# Tuning a nanobody against an HPr domain-containing protein

The target is an HPr domain-containing protein from Bacillota.

Target sequence: MSEEKALVTIRNDVIHFRPIARLKDLGRKLDVDIYLSYQGETFSISSIIAITAWELQRGCQIEVLVRGTGDVSSELRTIVAFVEGGWGE

Starting nanobody, numbered sequentially along the chain: EVQLLESGGGEVQPGGSLRLSCAASGFTFSSYAMSWYRQAPGKQREWVSVITSDGLTEYAESVKGRFTISRDNAKNTLYLQMSSLRAEDTAVYYCAKQNRGSSEGFAYWGQGTLVTVKP

In silico complex, binder last:
Amino acid sequence: MSEEKALVTIRNDVIHFRPIARLKDLGRKLDVDIYLSYQGETFSISSIIAITAWELQRGCQIEVLVRGTGDVSSELRTIVAFVEGGWGE
Amino acid sequence: EVQLLESGGGEVQPGGSLRLSCAASGFTFSSYAMSWYRQAPGKQREWVSVITSDGLTEYAESVKGRFTISRDNAKNTLYLQMSSLRAEDTAVYYCAKQNRGSSEGFAYWGQGTLVTVKP
Repeated sequence: MSEEKALVTIRNDVIHFRPIARLKDLGRKLDVDIYLSYQGETFSISSIIAITAWELQRGCQIEVLVRGTGDVSSELRTIVAFVEGGWGE
Repeated sequence: EVQLLESGGGEVQPGGSLRLSCAASGFTFSSYAMSWYRQAPGKQREWVSVITSDGLTEYAESVKGRFTISRDNAKNTLYLQMSSLRAEDTAVYYCAKQNRGSSEGFAYWGQGTLVTVKP
């Protein structure tokens, strides 16, 4: 298993349920596992309600961790671009 | 000031049930997500469950189907109904008010209530 991580800053006013569900779907399409960490708490992207409860707001910094069976550098870059680009909003 | 006072812990046999309560004050309870965490001796604090301000819930896999989180906004009280308890559920259980943004840290925490599931 390989893993890569990056710090990202939230650009949206607030992150609700639908953006998180879109990121989960992106992880499925890329065939990687995604974990998000915020202020010492870490959840799999599958824990959509737990992440929603963070009520992430503009300026919040989170860590994105991507795990897969091979080199995941390109998958991490795609996911970072999605998150910093506004989570499809 | 934010205050969170847990109660309802105690000793119970395997398979038994307990209901934990958390009395909250010092903030607009209905506006915040609330959560339960637990810490077994010698282990890191682990997330158990969360309930959002509008009532959506999620559970750690280890407790799903056995624990139910709920809230009573009129009484400013968070609950955790625990059933089918196992030895591995033994821990101090903490109520948490989840903060918004990063200026106040992740959460305010209660002092905890001890749950012991007898071997």

Every structure and binding outcome here comes from computation rather than measurement.

## 1. E58D

Does the replacement E58D strengthen the binder's hold on the target? No, predicted binding gets much weaker. In the binder's CDR2 loop, E58 rests against target S47 and I49 and hydrogen bonds to the backbone of I49 and A50. Aspartate keeps the charge but is one carbon shorter, and the variant has no reliable pose, so reach may matter in this setting. The starting design remains the parent, the best design so far on which each variant is built.

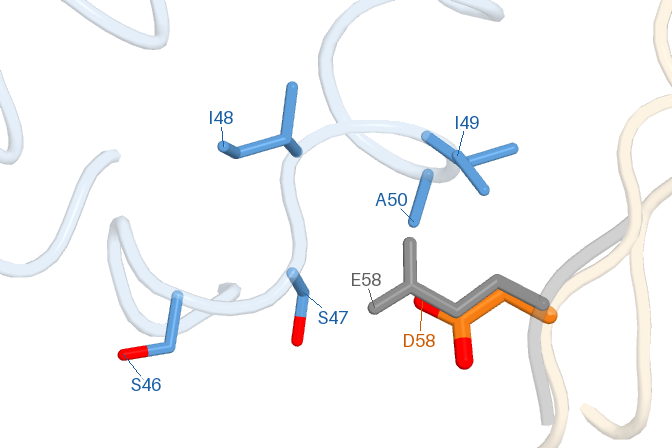
E58D beside target residues S46 to A50, with the old side chain gray, the new one orange and the target's residues blue. Here and below, any dashes link polar atoms that lie close in one sampled model; the text follows the consensus of the predictions, so the two can differ.

## 2. V50I and G101H

Were the binder to carry V50I and G101H, how would it fare? Likely far worse than the parent. Binder V50 touches target A50, while the backbone of G101, in CDR3, hydrogen bonds to target Y38. Both replacements add bulk, but without a trustworthy model of the complex, neither can be singled out.

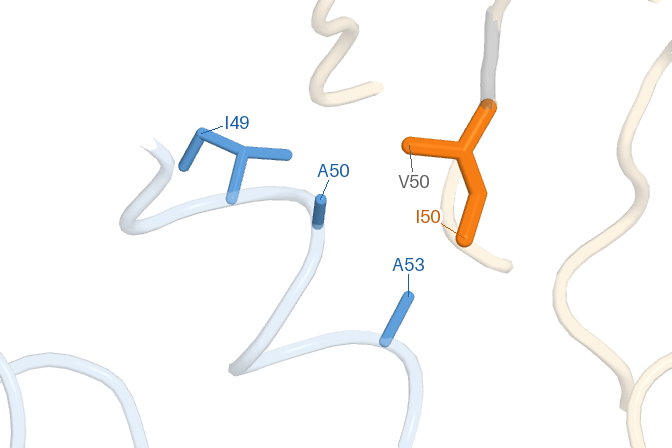
V50I laid onto the parent's pose, near target I49, A50 and A53.

## 3. T52I, L56V and G101L

Do T52I, L56V and G101L loosen the binder's hold? Yes, the predicted hold is greatly reduced. In the parent, T52 grazes target I49 and A53, L56 leans on target I49, and G101 bonds to target Y38. The variant finds no convincing position, which leaves the effect of each replacement unknown.

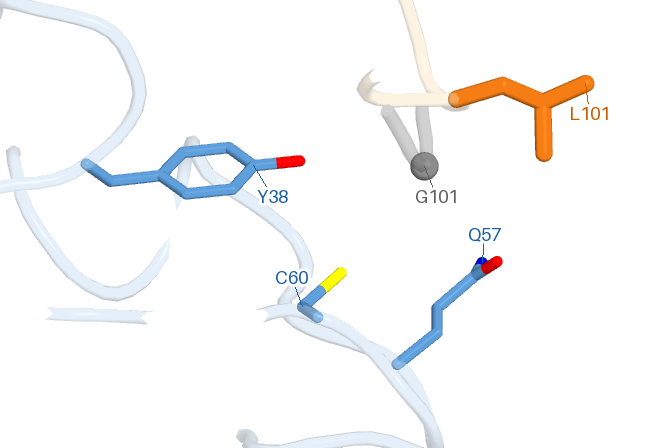
G101L laid onto the parent's pose, near target Y38, Q57 and C60.

## 4. Q98K and F106L

Should we expect Q98K and F106L to boost binding? Yes, a boost is predicted. Binder Q98 hydrogen bonds to the backbone of target A53, whereas the positively charged K98 forms a salt bridge with target E41. Binder F106 lies against target Q39, E41 and W54, and the smaller leucine keeps only the E41 contact. Binder G101 also gains a backbone-to-backbone hydrogen bond with target W54.

The charge pair may help, and the smaller side chain may let CDR3 settle differently, but the two effects cannot be separated. Both replacements carry forward.

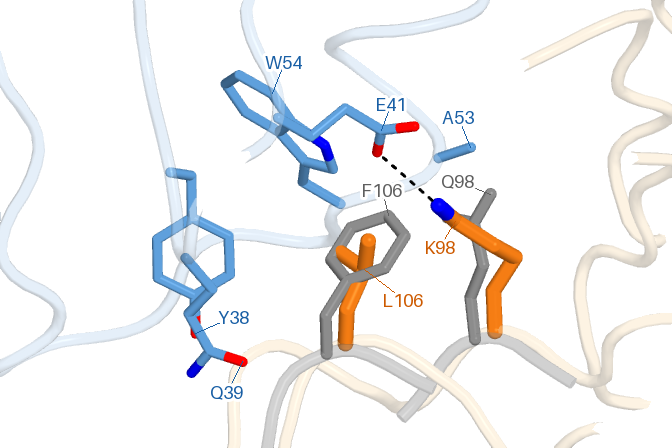
Q98K and F106L with target Y38, Q39, E41, A53 and W54.

## 5. L106Y

Does the L106Y variant lose affinity? Yes, predicted affinity falls steeply. Binder L106 touches target E41. Tyrosine spreads across target Y38, Q39, E41 and W54, and adds hydrogen bonds to Q39, E41 and W54. These richer contacts do not explain the loss, a reminder that a busier interface need not be a better one. Leucine stays.

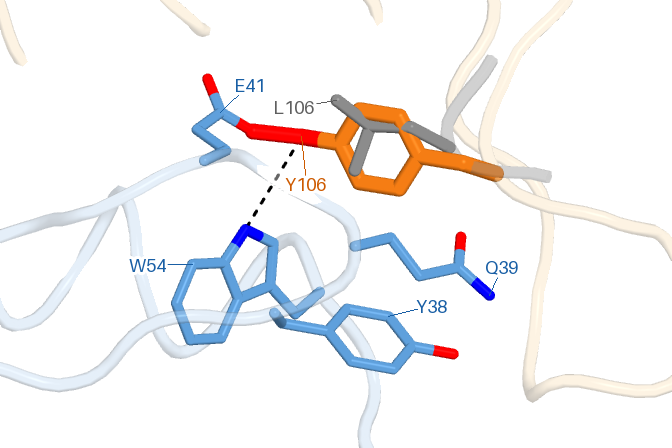
L106Y with target Y38, Q39, E41 and W54.

## 6. A33L, K98R and R100A

Do A33L, K98R and R100A compromise binding? Yes, severely, according to the prediction. The parent's small A33, in CDR1, sits against target A53, while its K98 and R100 form salt bridges with target E41 and E55. The variant cannot be placed with confidence. Alanine cannot keep the E55 bridge, though crowding from leucine or arginine could also contribute.

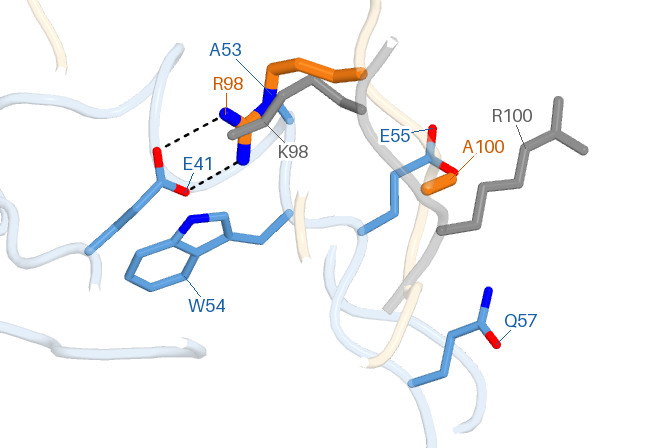
K98R and R100A with target E41, A53, W54 and E55.

## 7. E58L

Does E58L tighten the binder's grip? No, modelled binding is far weaker, and no dependable pose emerges. Leucine's side chain cannot accept the hydrogen bonds that binder E58 makes with the backbone of target I49 and A50. These residues lie at the start of a helix, where exposed backbone NH groups commonly welcome a negative charge, so losing the carboxylate is a plausible cause.

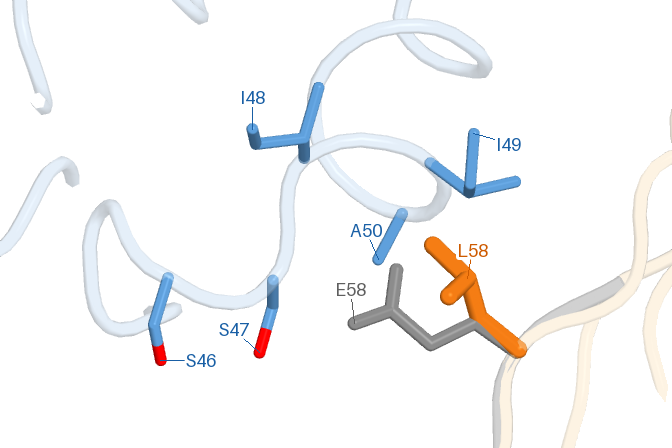
E58L laid onto the parent's pose, beside target residues S46 to A50.

## 8. G101T, S102R and L106P

How would the binder fare with G101T, S102R and L106P? It is predicted to do much worse. In the parent, G101 bonds to the backbone of target W54, S102 brushes target Y38 and Q39, and L106 meets target E41. The variant's placement is uncertain. Losing glycine and adding proline both restrict the backbone, which may keep CDR3 from taking its binding shape.

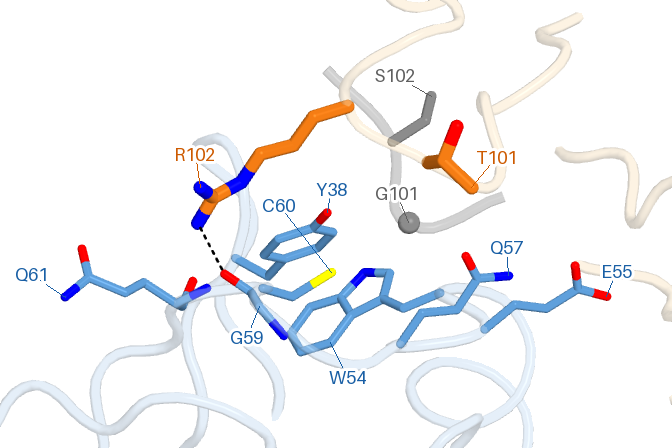
G101T and S102R with target residues including Y38, W54, E55 and Q57.

## 9. T52I

Does T52I reduce how well the binder holds on? No, the predicted hold becomes firmer. Binder T52 only skims target I49, while isoleucine nestles against both I49 and A53. A larger, nonpolar side chain seems to suit this hydrophobic face of the helix, and T52I joins the parent. The same replacement appears in variant 3, so a losing combination can hide a useful change.

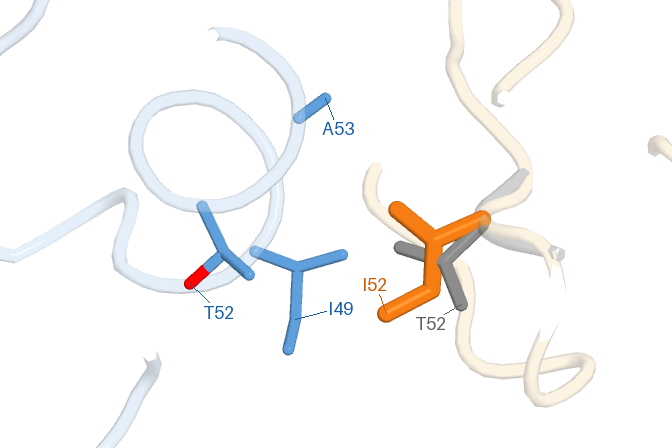
T52I with target I49, T52 and A53.

## 10. L56Y and G101D

Are L56Y and G101D likely to boost binding? No, expect a steep decline. Binder L56 contacts target I49, and G101 now pairs with the backbone of both target W54 and E55. No reliable complex emerges. Aspartate could be repelled by target E55, or tyrosine could fit poorly against I49.

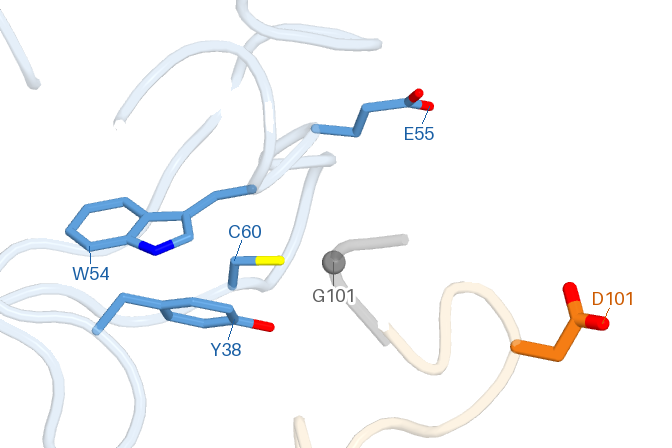
G101D laid onto the parent's pose, near target Y38, W54, E55 and C60.

## 11. L56E and R100L

Does the variant with L56E and R100L lose affinity? Yes, the computed loss is large. Binder L56 offers a nonpolar surface to target I49, and R100 lies along target E55 in a salt bridge. The replacements put a charge at the hydrophobic contact and remove one from the charged contact. Either mismatch could explain why the variant lacks a credible pose.

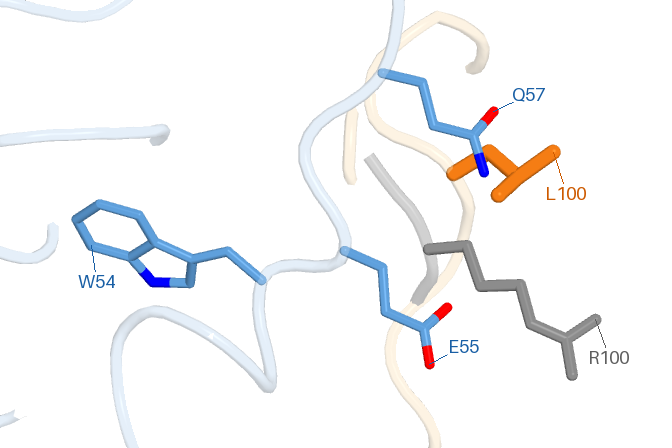
R100L with target W54, E55 and Q57.

## 12. E58Y, S102N and L106S

Do E58Y, S102N and L106S compromise binding relative to the parent? Yes, predicted binding suffers badly. Binder E58 caps the target helix, the backbone of S102 bonds to target Y38, and L106 engages target Q39 and E41. The new contacts are too uncertain to read. Losing the carboxylate echoes E58L, although the other replacements may share the blame.

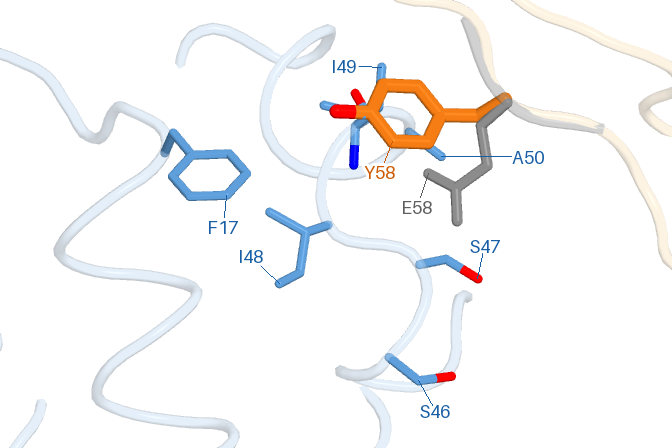
E58Y laid onto the parent's pose, near target F17 and S46 to A50.

## 13. V50I, E58D and G105E

Do V50I, E58D and G105E strengthen the hold? No, it is predicted to weaken greatly. Binder I50 keeps valine's contact with target A50 but loses I49. D58 bonds to the backbone of target I48 and I49 instead of I49 and A50. Binder G105 grazes target Q39, while E105 finds no lasting partner.

Binder A33 and I52 also come away from target A53, and G101 loses its bond to target E55. Despite new contacts with target Y38 and Q39, the binder appears less well seated on the helix.

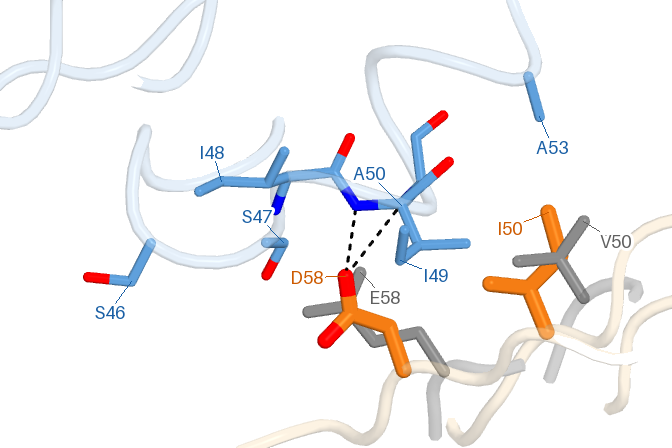
E58D and V50I with target S46 to A50 and A53.

## 14. E58D, R100K and S102G

Were the binder to carry E58D, R100K and S102G, how would it compare? Likely better than the parent. Binder D58 keeps glutamate's contacts, adds a hydrogen bond to the backbone of target I48 and now rests on target A50. K100 preserves the salt bridge with target E55, and G102 preserves the backbone bond to target Y38. The backbones of binder S103 and G105 gain bonds to target Q39.

Glycine's flexibility may help CDR3 lie closer, but no replacement is isolated here. Since E58D appears in losing variants 1 and 13, its value seems to depend on the rest of the binder. All three carry forward.

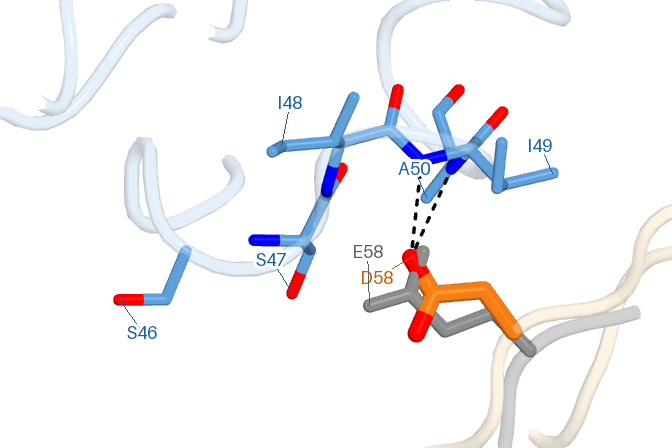
E58D with target residues S46 to A50.

## 15. T57F, D58Y and L106N

Do T57F, D58Y and L106N weaken the grip? Yes, the modelled grip is far weaker. In the parent, T57 is on the fringe of target I49, D58 bonds to the start of the helix, and L106 meets target Q39 and E41. As with the other variants lacking an acid at binder position 58, no clear pose emerges, though the accompanying replacements may matter too.

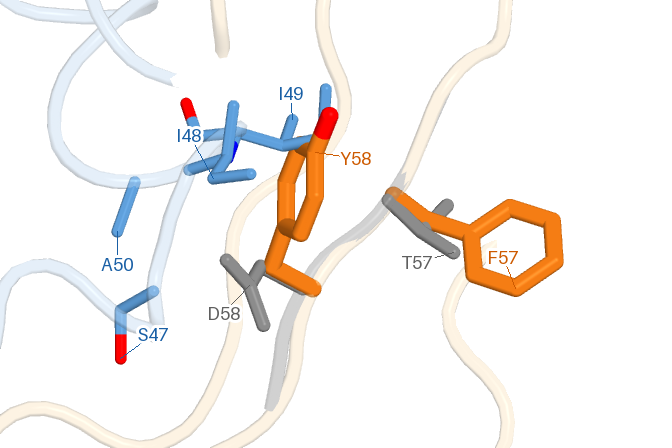
D58Y and T57F laid onto the parent's pose, beside target S47 to A50.

## 16. L56I and G101S

Should L56I and G101S improve binding? No, a large decline is predicted. Binder I56 touches target I49 as leucine does, but S101 loses glycine's backbone bonds to target W54 and E55. Binder G102 gains a bond to target Q39, yet V50 slips off target I49, and D58 loses its contact with target S47 and its bond to I49. Even modest replacements can apparently disturb a wide area.

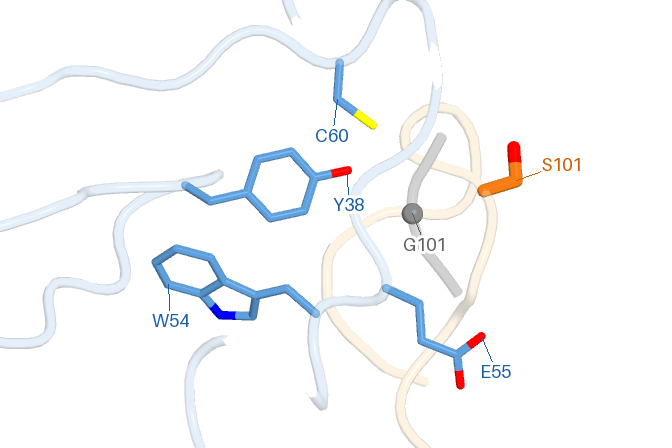
G101S with target Y38, W54, E55 and C60.

## 17. K98N and L106K

Do K98N and L106K cost the binder affinity? Yes, predicted affinity drops sharply. Binder N98 gives up the salt bridge with target E41 and scarcely reaches target A53. K106 keeps neither of leucine's contacts with target Q39 and E41, and binder S103 loses its bond to Q39. A lysine elsewhere in the loop does not seem to substitute for one positioned to meet E41.

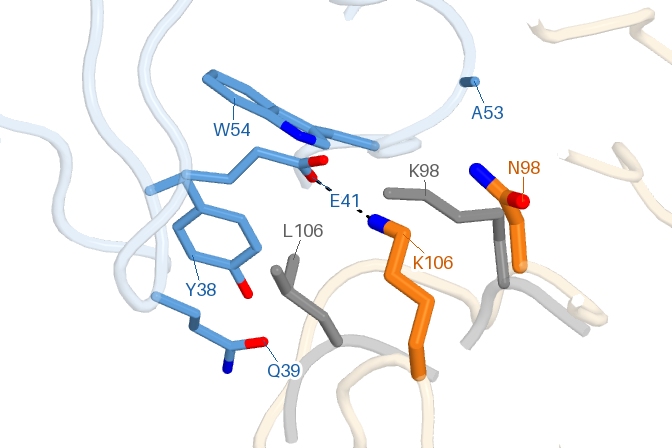
K98N and L106K with target Y38, Q39, E41, A53 and W54.

## 18. G101Y

Does G101Y compromise binding? Yes, the predicted penalty is large. Tyrosine reaches target Q57, but glycine's backbone bonds to target W54 and E55 disappear, as does the salt bridge from binder K100 to E55. A new bond from binder G102 to target Q39 apparently cannot compensate. The ring probably prevents the close approach that backbone pairing needs.

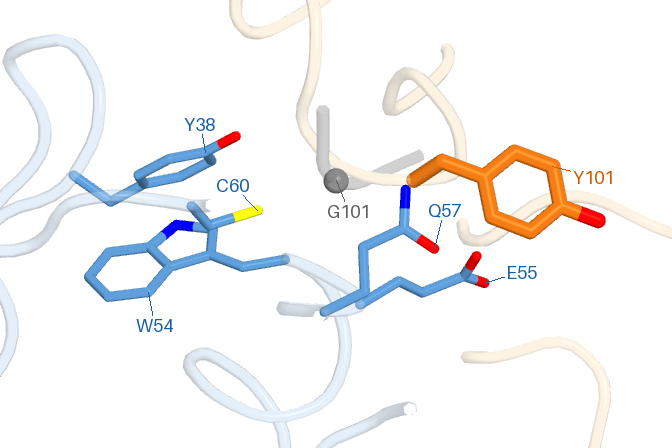
G101Y with target Y38, W54, E55, Q57 and C60.

## 19. G101F

Does G101F strengthen the binder's hold? No, computed binding gets much weaker. Phenylalanine likewise trades the backbone pairing for contact with target Q57. Binder K100 no longer lies against target E55, and G102 and S103 lose their bonds to target Y38 and Q39. Both rings fare poorly, which points to added bulk or lost glycine flexibility rather than tyrosine's hydroxyl.

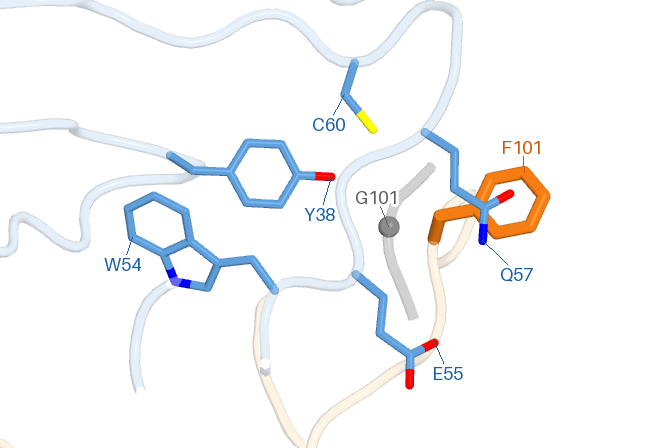
G101F with target Y38, W54, E55, Q57 and C60.

## The resulting design

The best design overall is variant 14, which carries T52I, E58D, Q98K, R100K, S102G and F106L. It is predicted to bind far better than the starting nanobody, and its interface is modelled with confidence.

Final sequence: EVQLLESGGGEVQPGGSLRLSCAASGFTFSSYAMSWYRQAPGKQREWVSVIISDGLTDYAESVKGRFTISRDNAKNTLYLQMSSLRAEDTAVYYCAKKNKGGSEGLAYWGQGTLVTVKP

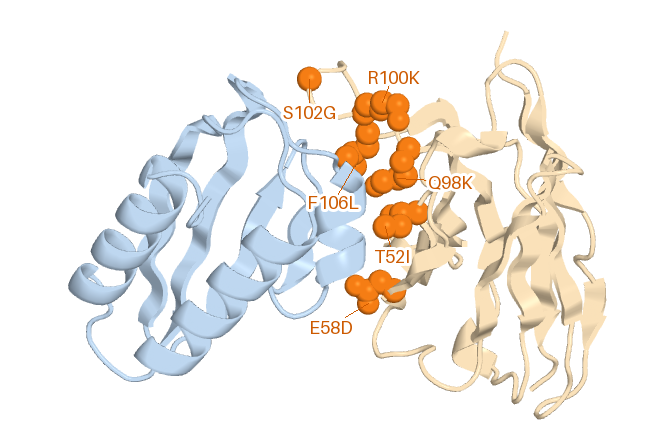
The whole final complex, with the target pale blue, the binder pale orange and the side chains that differ from the start as orange spheres.

## What this target wants from a binder

Along the target helix, the predictions favor a closely fitted nonpolar surface. Binder A33, W47, V50, I52 and L56 cover target I49, A50 and A53, and isoleucine at 52 is the one gain traced to a single replacement. At the start of that helix, they favor an acid at binder position 58: glutamate, or aspartate when accompanied by K100 and G102.

Opposite target E41 and E55, they favor positive charges, with lysine at binder position 98 and lysine or arginine at 100. Binder Y37 and a leucine at 106 also rest against E41. CDR3 does much of its remaining work through its backbone, with G101 pairing with target W54 and E55, and G102, S103, G105 and L106 bonding to target Y38 or Q39.

The predictions argue against removing the acid at binder position 58, giving up either salt bridge, or placing tyrosine at 106. Most consistently, they favor keeping glycine at 101, since every variant that replaces it, alone or in combination, is predicted to bind far worse.